Student: What surface does this antibody Fv cover on Peroxisomal protein 2 from Schizosaccharomyces pombe?

The target: MTHNTMLQRFNGLLEPTHLYIVSVVAYSACNRPDKISGIAKEAMEHVGPSIYPKLREALVKSSPLVGFPRTINSLREMTTNIPPPFPDEFARAADADIDTGKRGKIYFEKTYGKVTQRVLRSMQSSSLDLANIALDYAYGKVLSFNEVVSPLETSLMIIAALVPQDVNPQLRGHLKGALNHGATKEQVMSARNIALEISKECGIQFKGDIETL

The starting binder: VH: EVQLVQSGAEVKKPGSSVKVSCKASGGTFSSYAISWVRQAPGQGLEWMGVIIPIFGTANYAQKFQGRVTITADESTSTAYMELSSLRSEDTAVYYCARDLWFGEDAFDIWGQGTLVTVSS VL: NFMLTQPHSVSESPGKTVTISCTRSSGSIADNYVQWYQQRPGSAPTTVIYEDNQRPSGVPDRFSGSIDSSSNSASLTISGLKTEDEADYYCQSYDSSNHEWVFGGGTKLTVL

Predicted structure:
């Protein structure tokens, strides 16, 4: 088991790029930054060096879901143990010239479809500030930037981040939202199942069954 | 398999209150909302309100605002609906239903119903 | 603040097709998902259609749902009608403006 690659372990469930995105984010969400460099090395061997900036961006995008402390530790493990094959840069530099709040709102609406207003109202009933932060920051500045990690890949990343946290209401929305962003049912269920197996390996205790499509 | 099991039938005097329970067997409320719907004899379905445990809030239909209180006890997986200042027109079967609230629209599981009869 | 209007009753013979309408009084029917519930006498309702046209597991494919924006209505269609389909049928949608679930008035289906 310890000698099996992620490709061998999860044979045929996702294409390699999606598998590696889901895997690094799931381990990050489980607070296992020690697992990330091994996965990133495997990813570069099987996909090539172009996957490195995708994995870095997937971890960055996970930060509103996973939290900054775990994300910082995960990125440090990757950059400390693997020389970056390309110079780092401000991926979102061009965002200074656009309305990221509007981009985020459009992304949120695509995620939730006809239930958008009910979901937004439910968040607002708990905190107006949190609802605005979710739209402006999480969706606007982070999740709706799709030049490096696509909307489909972002949705699989979100599933991987949420499964370890045992948050079925939010997970249910994003399982269906992934379909709205172009994932197949098979891709969604594979991402969920991979993240669940990683969570169990990491000792995550769940109150009940984890949501499915 | 999740089931919603409600408390038994009640006979009440006008002006009193009733509290109906709805226990989820094999599940919890943390992932779902619970809606309450009533049906007077020979009449249609009427939505009363919902408890959304993740937000800790209840929302009520305007018609029942001020008379209904919907609560949940996550530790026992039980929702409660209390209707006060009962009148004869409150005689109805009261249903709880699992409301999927996030991600899709469905009342996918219904309790068996609780008959509340209000008579002097 | 909208109403969902259904015919009081419909009837049709076994093997035939029946359509039950659900007309929204204000705002667009297409803005919110429509659900359909079946209620047999003495029983709790059960879901036969959710999110406009989706069937829960165990509901026969002779049950279908549709939306018609031009008439501002939803429809439940039951083909190959069987005597066990005799029941009351309710449509339901969400009122985003008033934050309430709205049920239609119900339709009694008689299978002759």
């Amino acid at each position: 088991m310890t000698h099996n690659t992620m490709l061998q372990r999860f044979n045929g469930l996702l294409e390699p790029t999606h598998l590696y995105i889901v895997s690094v984010v799931a381990y990050s969400a489980c607070n296992r930054p020690d697992k990330i460099s091994g996965i990133a090395k495997e990813a570069m061997e099987h996909v090539g060096p172009s996957i490195y900036p995708k994995l870095r961006e997937a971890l960055v995008k996970s930060s509103p879901l996973v939290g900054f402390p775990r994300t910082i530790n995960s990125l440090r493990e990757m950059t400390t143990n693997i020389p970056p094959p390309f110079p780092d840069e401000f991926a979102r530099a061009a965002d200074a010239d656009i309305d990221t709040g509007k981009r985020g709102k459009i992304y949120f609406e695509k995620t939730y479809g006809k239930v958008t207003q009910r979901v937004l109202r439910s968040m607002q009933s708990s905190s107006l500030d949190l609802a605005n932060i979710a739209l402006d920051y999480a969706y606007g500045k982070v999740l709706s930037f799709n030049e490096v990690v696509s909307p489909l890949e972002t949705s699989l990343m979100i599933i991987a981040a949420l499964v370890p946290q045992d948050v079925n209401p939010q997970l249910r929305g994003h399982l269906k939202g992934a379909l709205n962003h172009g994932a197949t049912k098979e891709q969604v269920m594979s991402a969920r199942n991979i993240a669940l197996e990683i969570s169990k390996e990491c000792g995550i205790q769940f109150k009940g069954d984890i949501e499915t499509l | 398999e999740v089931q919603l099991v409600q408390s038994g039938a009640e006979v009440k005097k006008p002006g009193s209150s009733v509290k109906v329970s709805c226990k989820a067997s094999g599940g919890t409320f943390s992932s779902y909302a619970i809606s309450w719907v009533r049906q007077a004899p020979g009449q249609g379905l009427e939505w009363m309100g919902v408890i959304i445990p993740i937000f800790g809030t209840a929302n009520y239909a305007q018609k029942f605002q001020g008379r209904v209180t919907i609560t949940a006890d996550e530790s026992t997986s039980t929702a409660y609906m209390e209707l006060s200042s009962l009148r004869s027109e409150d005689t109805a079967v009261y249903y709880c239903a699992r409301d999927l609230w996030f991600g899709e629209d469905a009342f996918d599981i219904w309790g068996q119903g609780t008959l509340v009869t209000v008579s002097s | 603040n909208f109403m969902l209007t259904q015919p009081h009753s419909v009837s049709e013979s076994p093997g035939k097709t029946v359509t039950i309408s659900c007309t929204r009084s204000s705002g667009s029917i297409a803005d919110n998902y429509v659900q359909w519930y079946q209620q047999r006498p003495g029983s709790a309702p059960t879901t036969v259609i959710y999110e406009d046209n989706q069937r829960p597991s165990g509901v026969p494919d002779r049950f279908s749902g549709s939306i018609d924006s031009s008439s501002n209505s939803a429809s439940l269609t039951i083909s190959g009608l069987k005597t066990e389909d005799e029941a009351d049928y309710y449509c339901q949608s969400y009122d985003s403006s008033n934050h309430e679930w709205v049920f239609g008035g119900g339709t009694k289906l008689t299978v002759l």

Tutor: A mostly helical patch rich in arginine and lysine, around K114 to S122 and N168 to K176. Binder residues carry H: (heavy) or L: (light), target residues have no prefix, and numbering is sequential along each chain. All structures and outcomes here are computed, not measured.

Student: Trial 1 is H:S31D. The serine hydrogen-bonds to N168 and makes a backbone hydrogen bond with R172. What happens?

Tutor: The edit is predicted to be beneficial and is kept. Aspartate preserves those bonds and adds contact with P169. Its charge probably suits the basic surroundings.

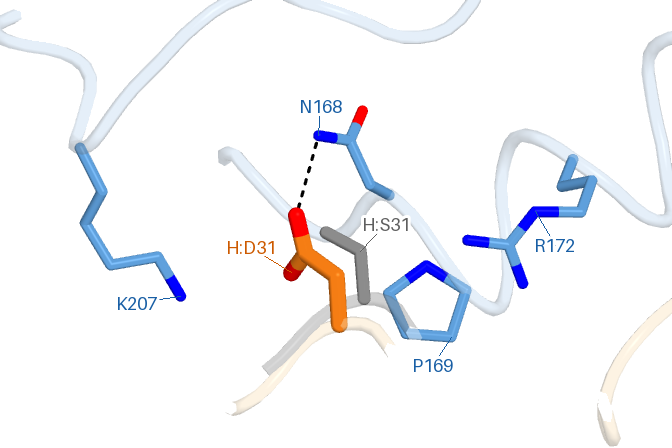
H:S31D near N168, P169 and R172, with the old side chain gray, the new one orange and target residues blue. The close-ups each come from a single predicted structure, whose polar contacts are dashed; only those that persist from model to model count as bonds in the text.

Student: Trial 2 combines H:N59Y, H:A106Y and H:I109Y. H:N59 grazes R121, and the others make no lasting contact.

Tutor: They are expected to enhance affinity slightly, and all carry forward. Only H:Y59 engages the target, lying against R121 and hydrogen-bonding to S125, though its contribution isn't isolated.

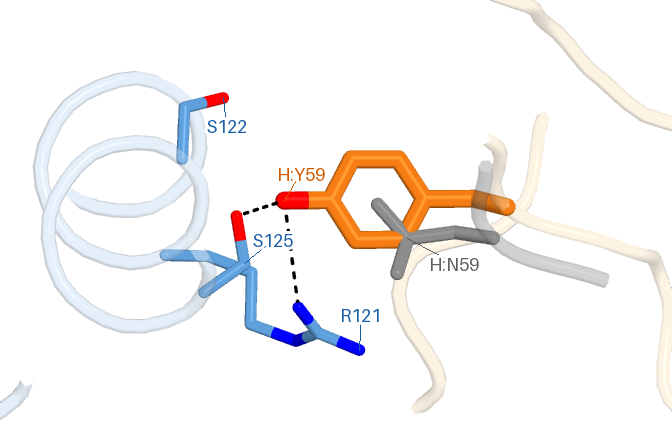
H:N59Y beside R121, S122 and S125.

Student: Trial 3 pairs H:V50Y, at a position without regular contact, with H:Y59N, replacing the tyrosine against R121 and S125.

Tutor: The pair is predicted to be neutral and is dropped. H:Y50 brushes R118 and H:N59 hydrogen-bonds to R121. Elsewhere, gains and losses may cancel.

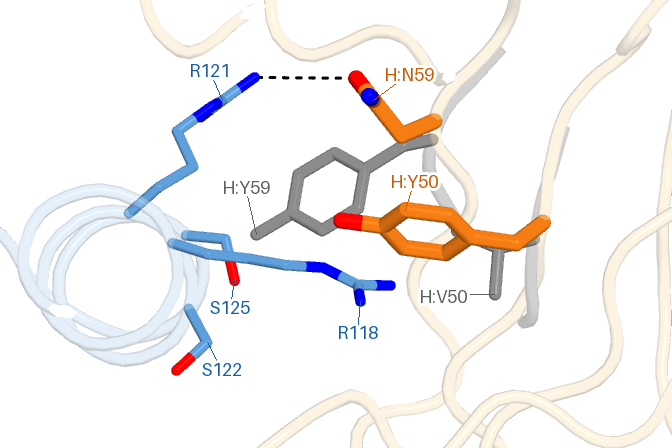
H:V50Y and H:Y59N with R118, R121 and S125.

Student: What about trial 4, H:D31I with H:T57S? The aspartate contacts N168, P169 and R172, while the threonine skims S125.

Tutor: This is expected to reduce affinity greatly, so neither stays. No reliable bound arrangement emerges, leaving no contacts to interpret. Losing a polar partner for N168 might matter, but either edit could be responsible.

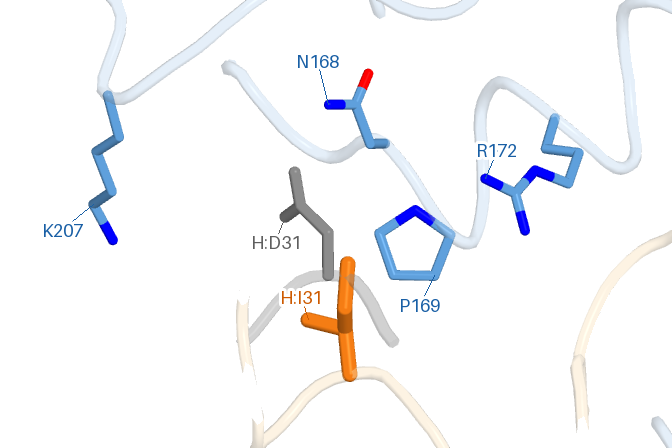
H:D31I near N168, P169 and R172.

Student: Trial 5 makes H:T28R, H:Y59N and L:H99Y. H:T28 rests on K207, H:Y59 on R121 and S125, and L:H99 on R121.

Tutor: The prediction is neutral, so the best design so far stands. H:R28 forms a salt bridge with D166, L:Y99 still meets R121, and H:N59 loses contact. The bridge may offset that loss.

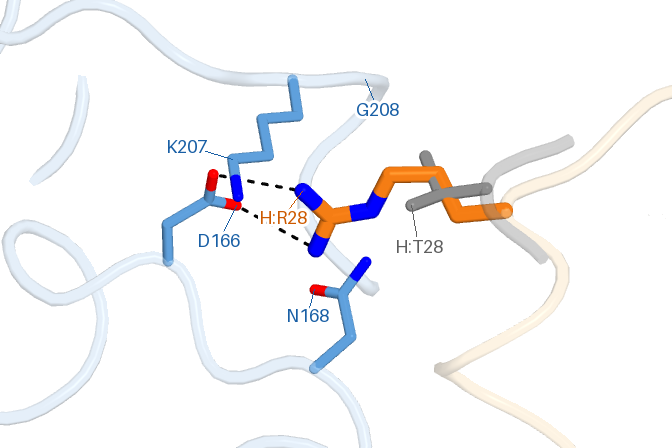
H:T28R beside D166, K207 and G208.

Student: Trial 6 couples H:Y59N, again at R121 and S125, with H:L100Y. The leucine has a backbone hydrogen bond with R172.

Tutor: Predicted to be deleterious, the pair is discarded. H:Y100 leans on R172, with its backbone bond now to R118, and H:N59 scarcely reaches R121. H:D31 and H:Y32 lose their R172 contacts, so the larger ring may disturb its neighbors.

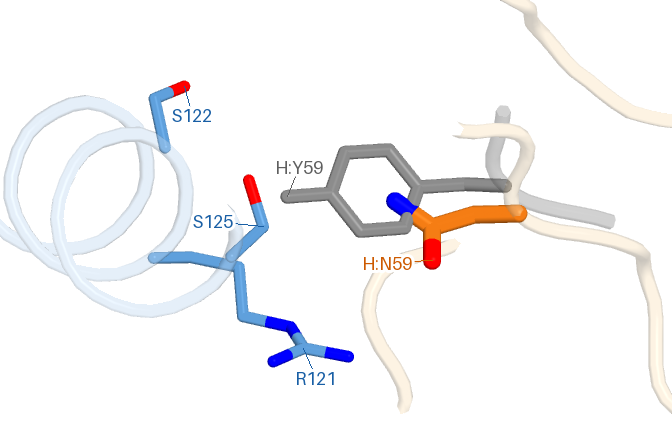
H:Y59N beside R121, S122 and S125.

Student: Trial 7 joins H:T28R and H:Y59N, at K207 and R121/S125 respectively, with H:E104Y. The glutamate salt-bridges K176, touches R172 and has a backbone bond with R118.

Tutor: Together they are expected to enhance affinity, giving the best design so far. H:R28 pairs with D166, H:Y104 lies against R172 and K176, and H:G103 gains a backbone bond with K176. Trial 5 shared the first two edits, which suggests the tyrosine helps, perhaps by covering those long side chains.

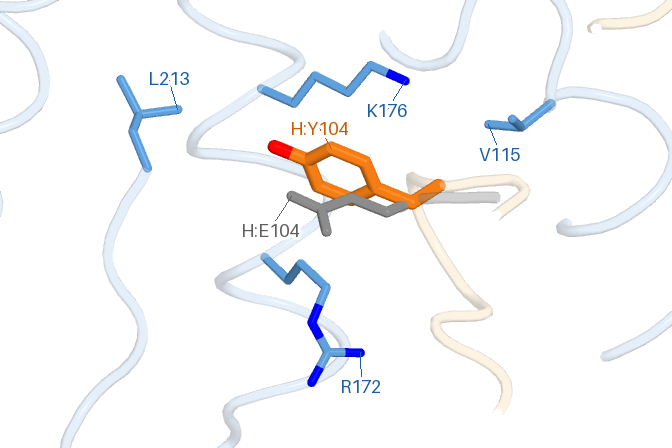
H:E104Y among V115, R172, K176 and L213.

Student: Trial 8 tries H:G103S and H:Y104E, changing the glycine bonded to K176 and the ring against R172 and K176.

Tutor: That is predicted to be deleterious, and neither is retained. Serine keeps the backbone bond and touches both residues, but glutamate hardly reaches K176. Losing the ring is a plausible cause, although glycine's flexibility could also matter.

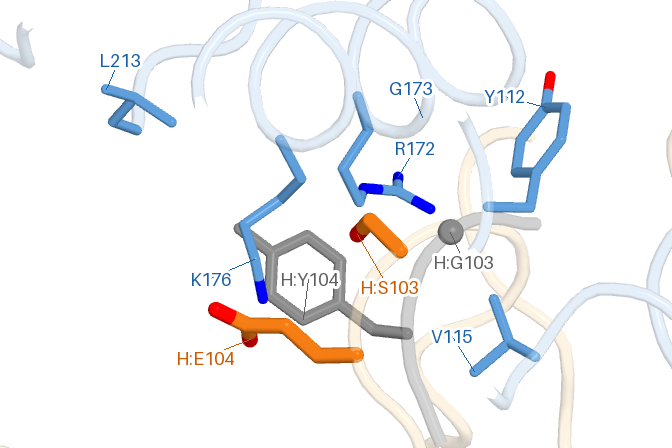
H:G103S and H:Y104E near R172, G173 and K176.

Student: Trial 9 is H:R28K alone. The arginine bridges to D166 and touches K207.

Tutor: Expected affinity is essentially unchanged, so arginine stays. Lysine makes both contacts too, suggesting either positive side chain serves.

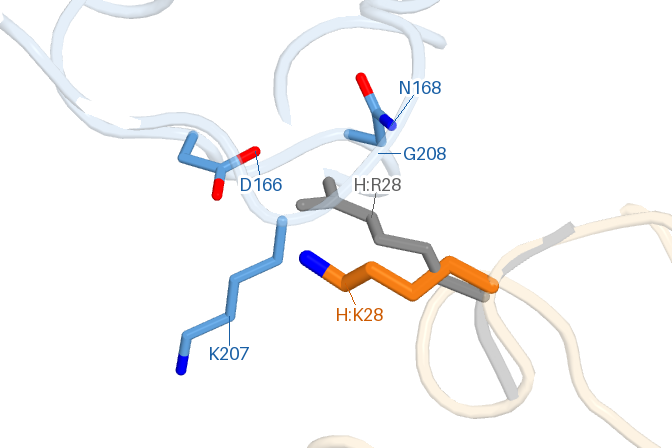
H:R28K beside D166 and K207.

Student: Trial 10 introduces H:V50E and L:N98D, where neither old residue holds a contact.

Tutor: They are predicted to be slightly beneficial, and both are adopted. H:E50 salt-bridges R118, joining H:D99 and H:D105. L:D98 finds no steady partner, so the bridge is the likelier explanation, though untested alone.

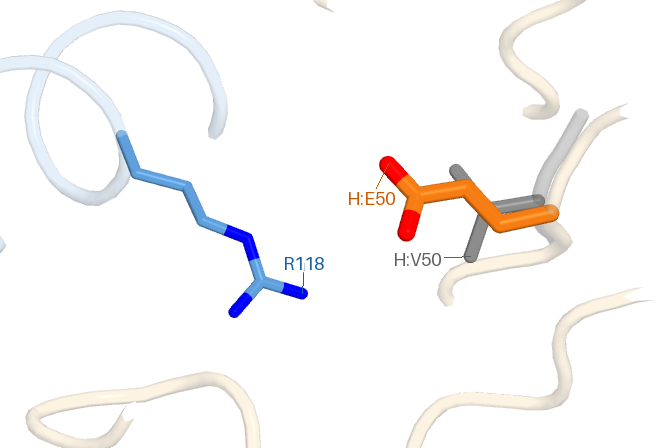
H:V50E with R118.

Student: Trial 11, H:D105Q, replaces another of the acids paired with R118.

Tutor: It is expected to reduce affinity and is rejected. Glutamine settles against V115 without the salt bridge, so the charge appears important even with other acids nearby.

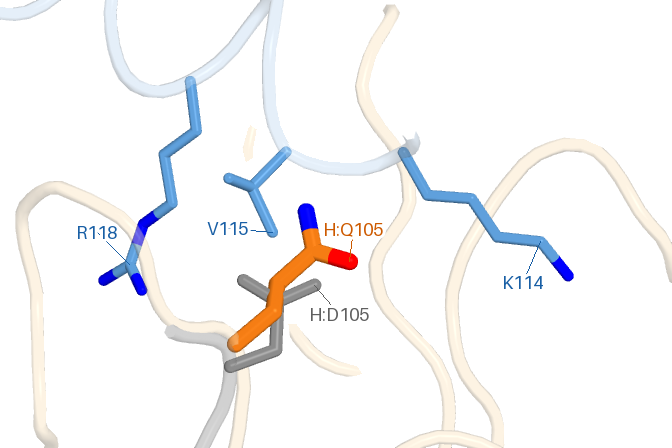
H:D105Q near K114, V115 and R118.

Student: And trial 12, H:F102L? The phenylalanine sits among Y112, V119, P169 and Q170.

Tutor: Leucine is predicted to be deleterious, so phenylalanine remains. The Y112 contact disappears, as do those of H:I54 with P169 and H:F55 with S122. The smaller side chain probably fills this pocket less well.

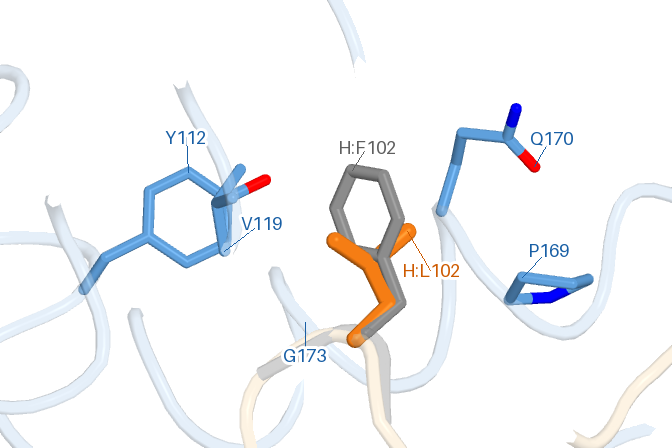
H:F102L among Y112, V119, P169 and Q170.

Student: Trial 13 makes H:A33T, H:E50V and L:D98N. Of the old residues, only H:E50 has a steady partner, R118.

Tutor: The set is expected to reduce affinity and is left behind. The salt bridge goes, and H:T33 merely grazes R118. This fits trial 10, though threonine may carry its own cost.

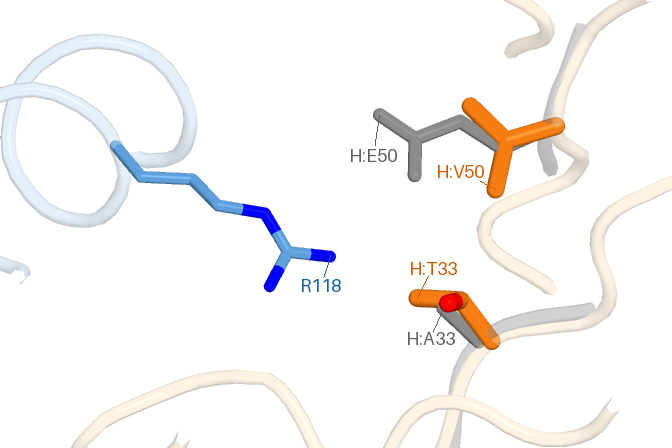
H:E50V and H:A33T with R118.

Student: Trial 14 brings H:I52Y, H:W101Y and H:F102W. H:I52 brushes S122, H:W101 rests against it, and H:F102 occupies the Y112 pocket.

Tutor: The combination is predicted to be neutral and isn't adopted. H:Y52 hydrogen-bonds to R118, H:Y101 meets P169 and R172, and H:W102 reaches further, adding hydrogen bonds with Y112 and G173. However, H:I54, H:F55 and H:L100 lose contacts, possibly cancelling the gains.

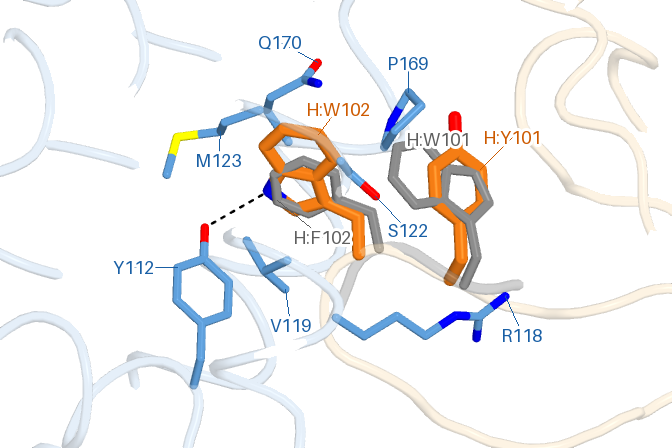
H:F102W and H:W101Y near Y112, S122, M123 and P169.

Student: Trial 15 combines H:D105Q, at the R118 bridge, with L:D98N, where there is no stable contact.

Tutor: These are predicted to be deleterious, so both aspartates stay. H:Q105 again touches V115 instead of bridging to R118. As in trial 11, the lost charge is the likely cause.

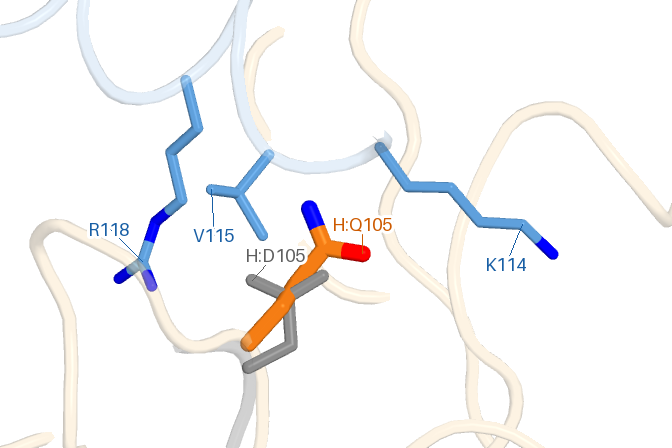
H:D105Q beside K114, V115 and R118.

Student: Which design is best overall?

Tutor: The one from trial 10, carrying H:T28R, H:S31D, H:V50E, H:E104Y, H:A106Y, H:I109Y and L:N98D. Together these are expected to enhance affinity greatly over the start.

Its sequence: VH: EVQLVQSGAEVKKPGSSVKVSCKASGGRFSDYAISWVRQAPGQGLEWMGEIIPIFGTANYAQKFQGRVTITADESTSTAYMELSSLRSEDTAVYYCARDLWFGYDYFDYWGQGTLVTVSS VL: NFMLTQPHSVSESPGKTVTISCTRSSGSIADNYVQWYQQRPGSAPTTVIYEDNQRPSGVPDRFSGSIDSSSNSASLTISGLKTEDEADYYCQSYDSSDHEWVFGGGTKLTVL

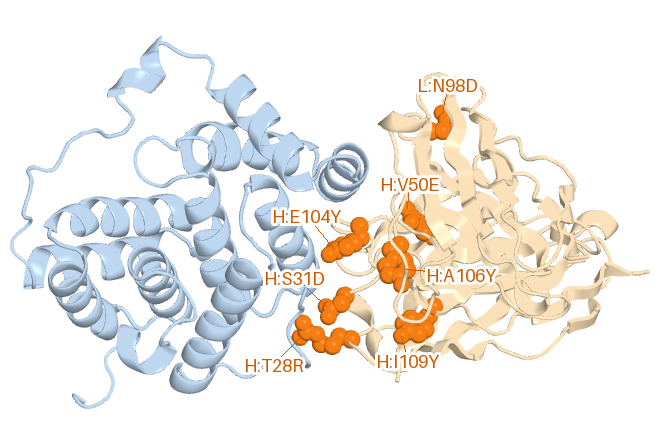
The final complex, with the target pale blue, the binder pale orange and side chains that differ from the start as orange spheres.

Student: So what does this target want from a binder?

Tutor: The predictions favor acids around R118, most clearly H:D105 and more tentatively H:E50, plus aspartate at H:31 beside N168. They favor an aromatic ring at H:102 among Y112, V119 and P169. Combined edits also support tyrosine at H:104 against R172 and K176, and perhaps arginine or lysine at H:28 facing D166. L:E51 and L:D52 pair with K176 and K114 in the model but are never varied.

The predictions argue against neutralizing H:D105 or shrinking H:F102 and, less certainly, against a hydrophobic residue at H:31 or extra bulk at H:100. Larger rings seem to offer little when their new contacts come at a neighbor's expense.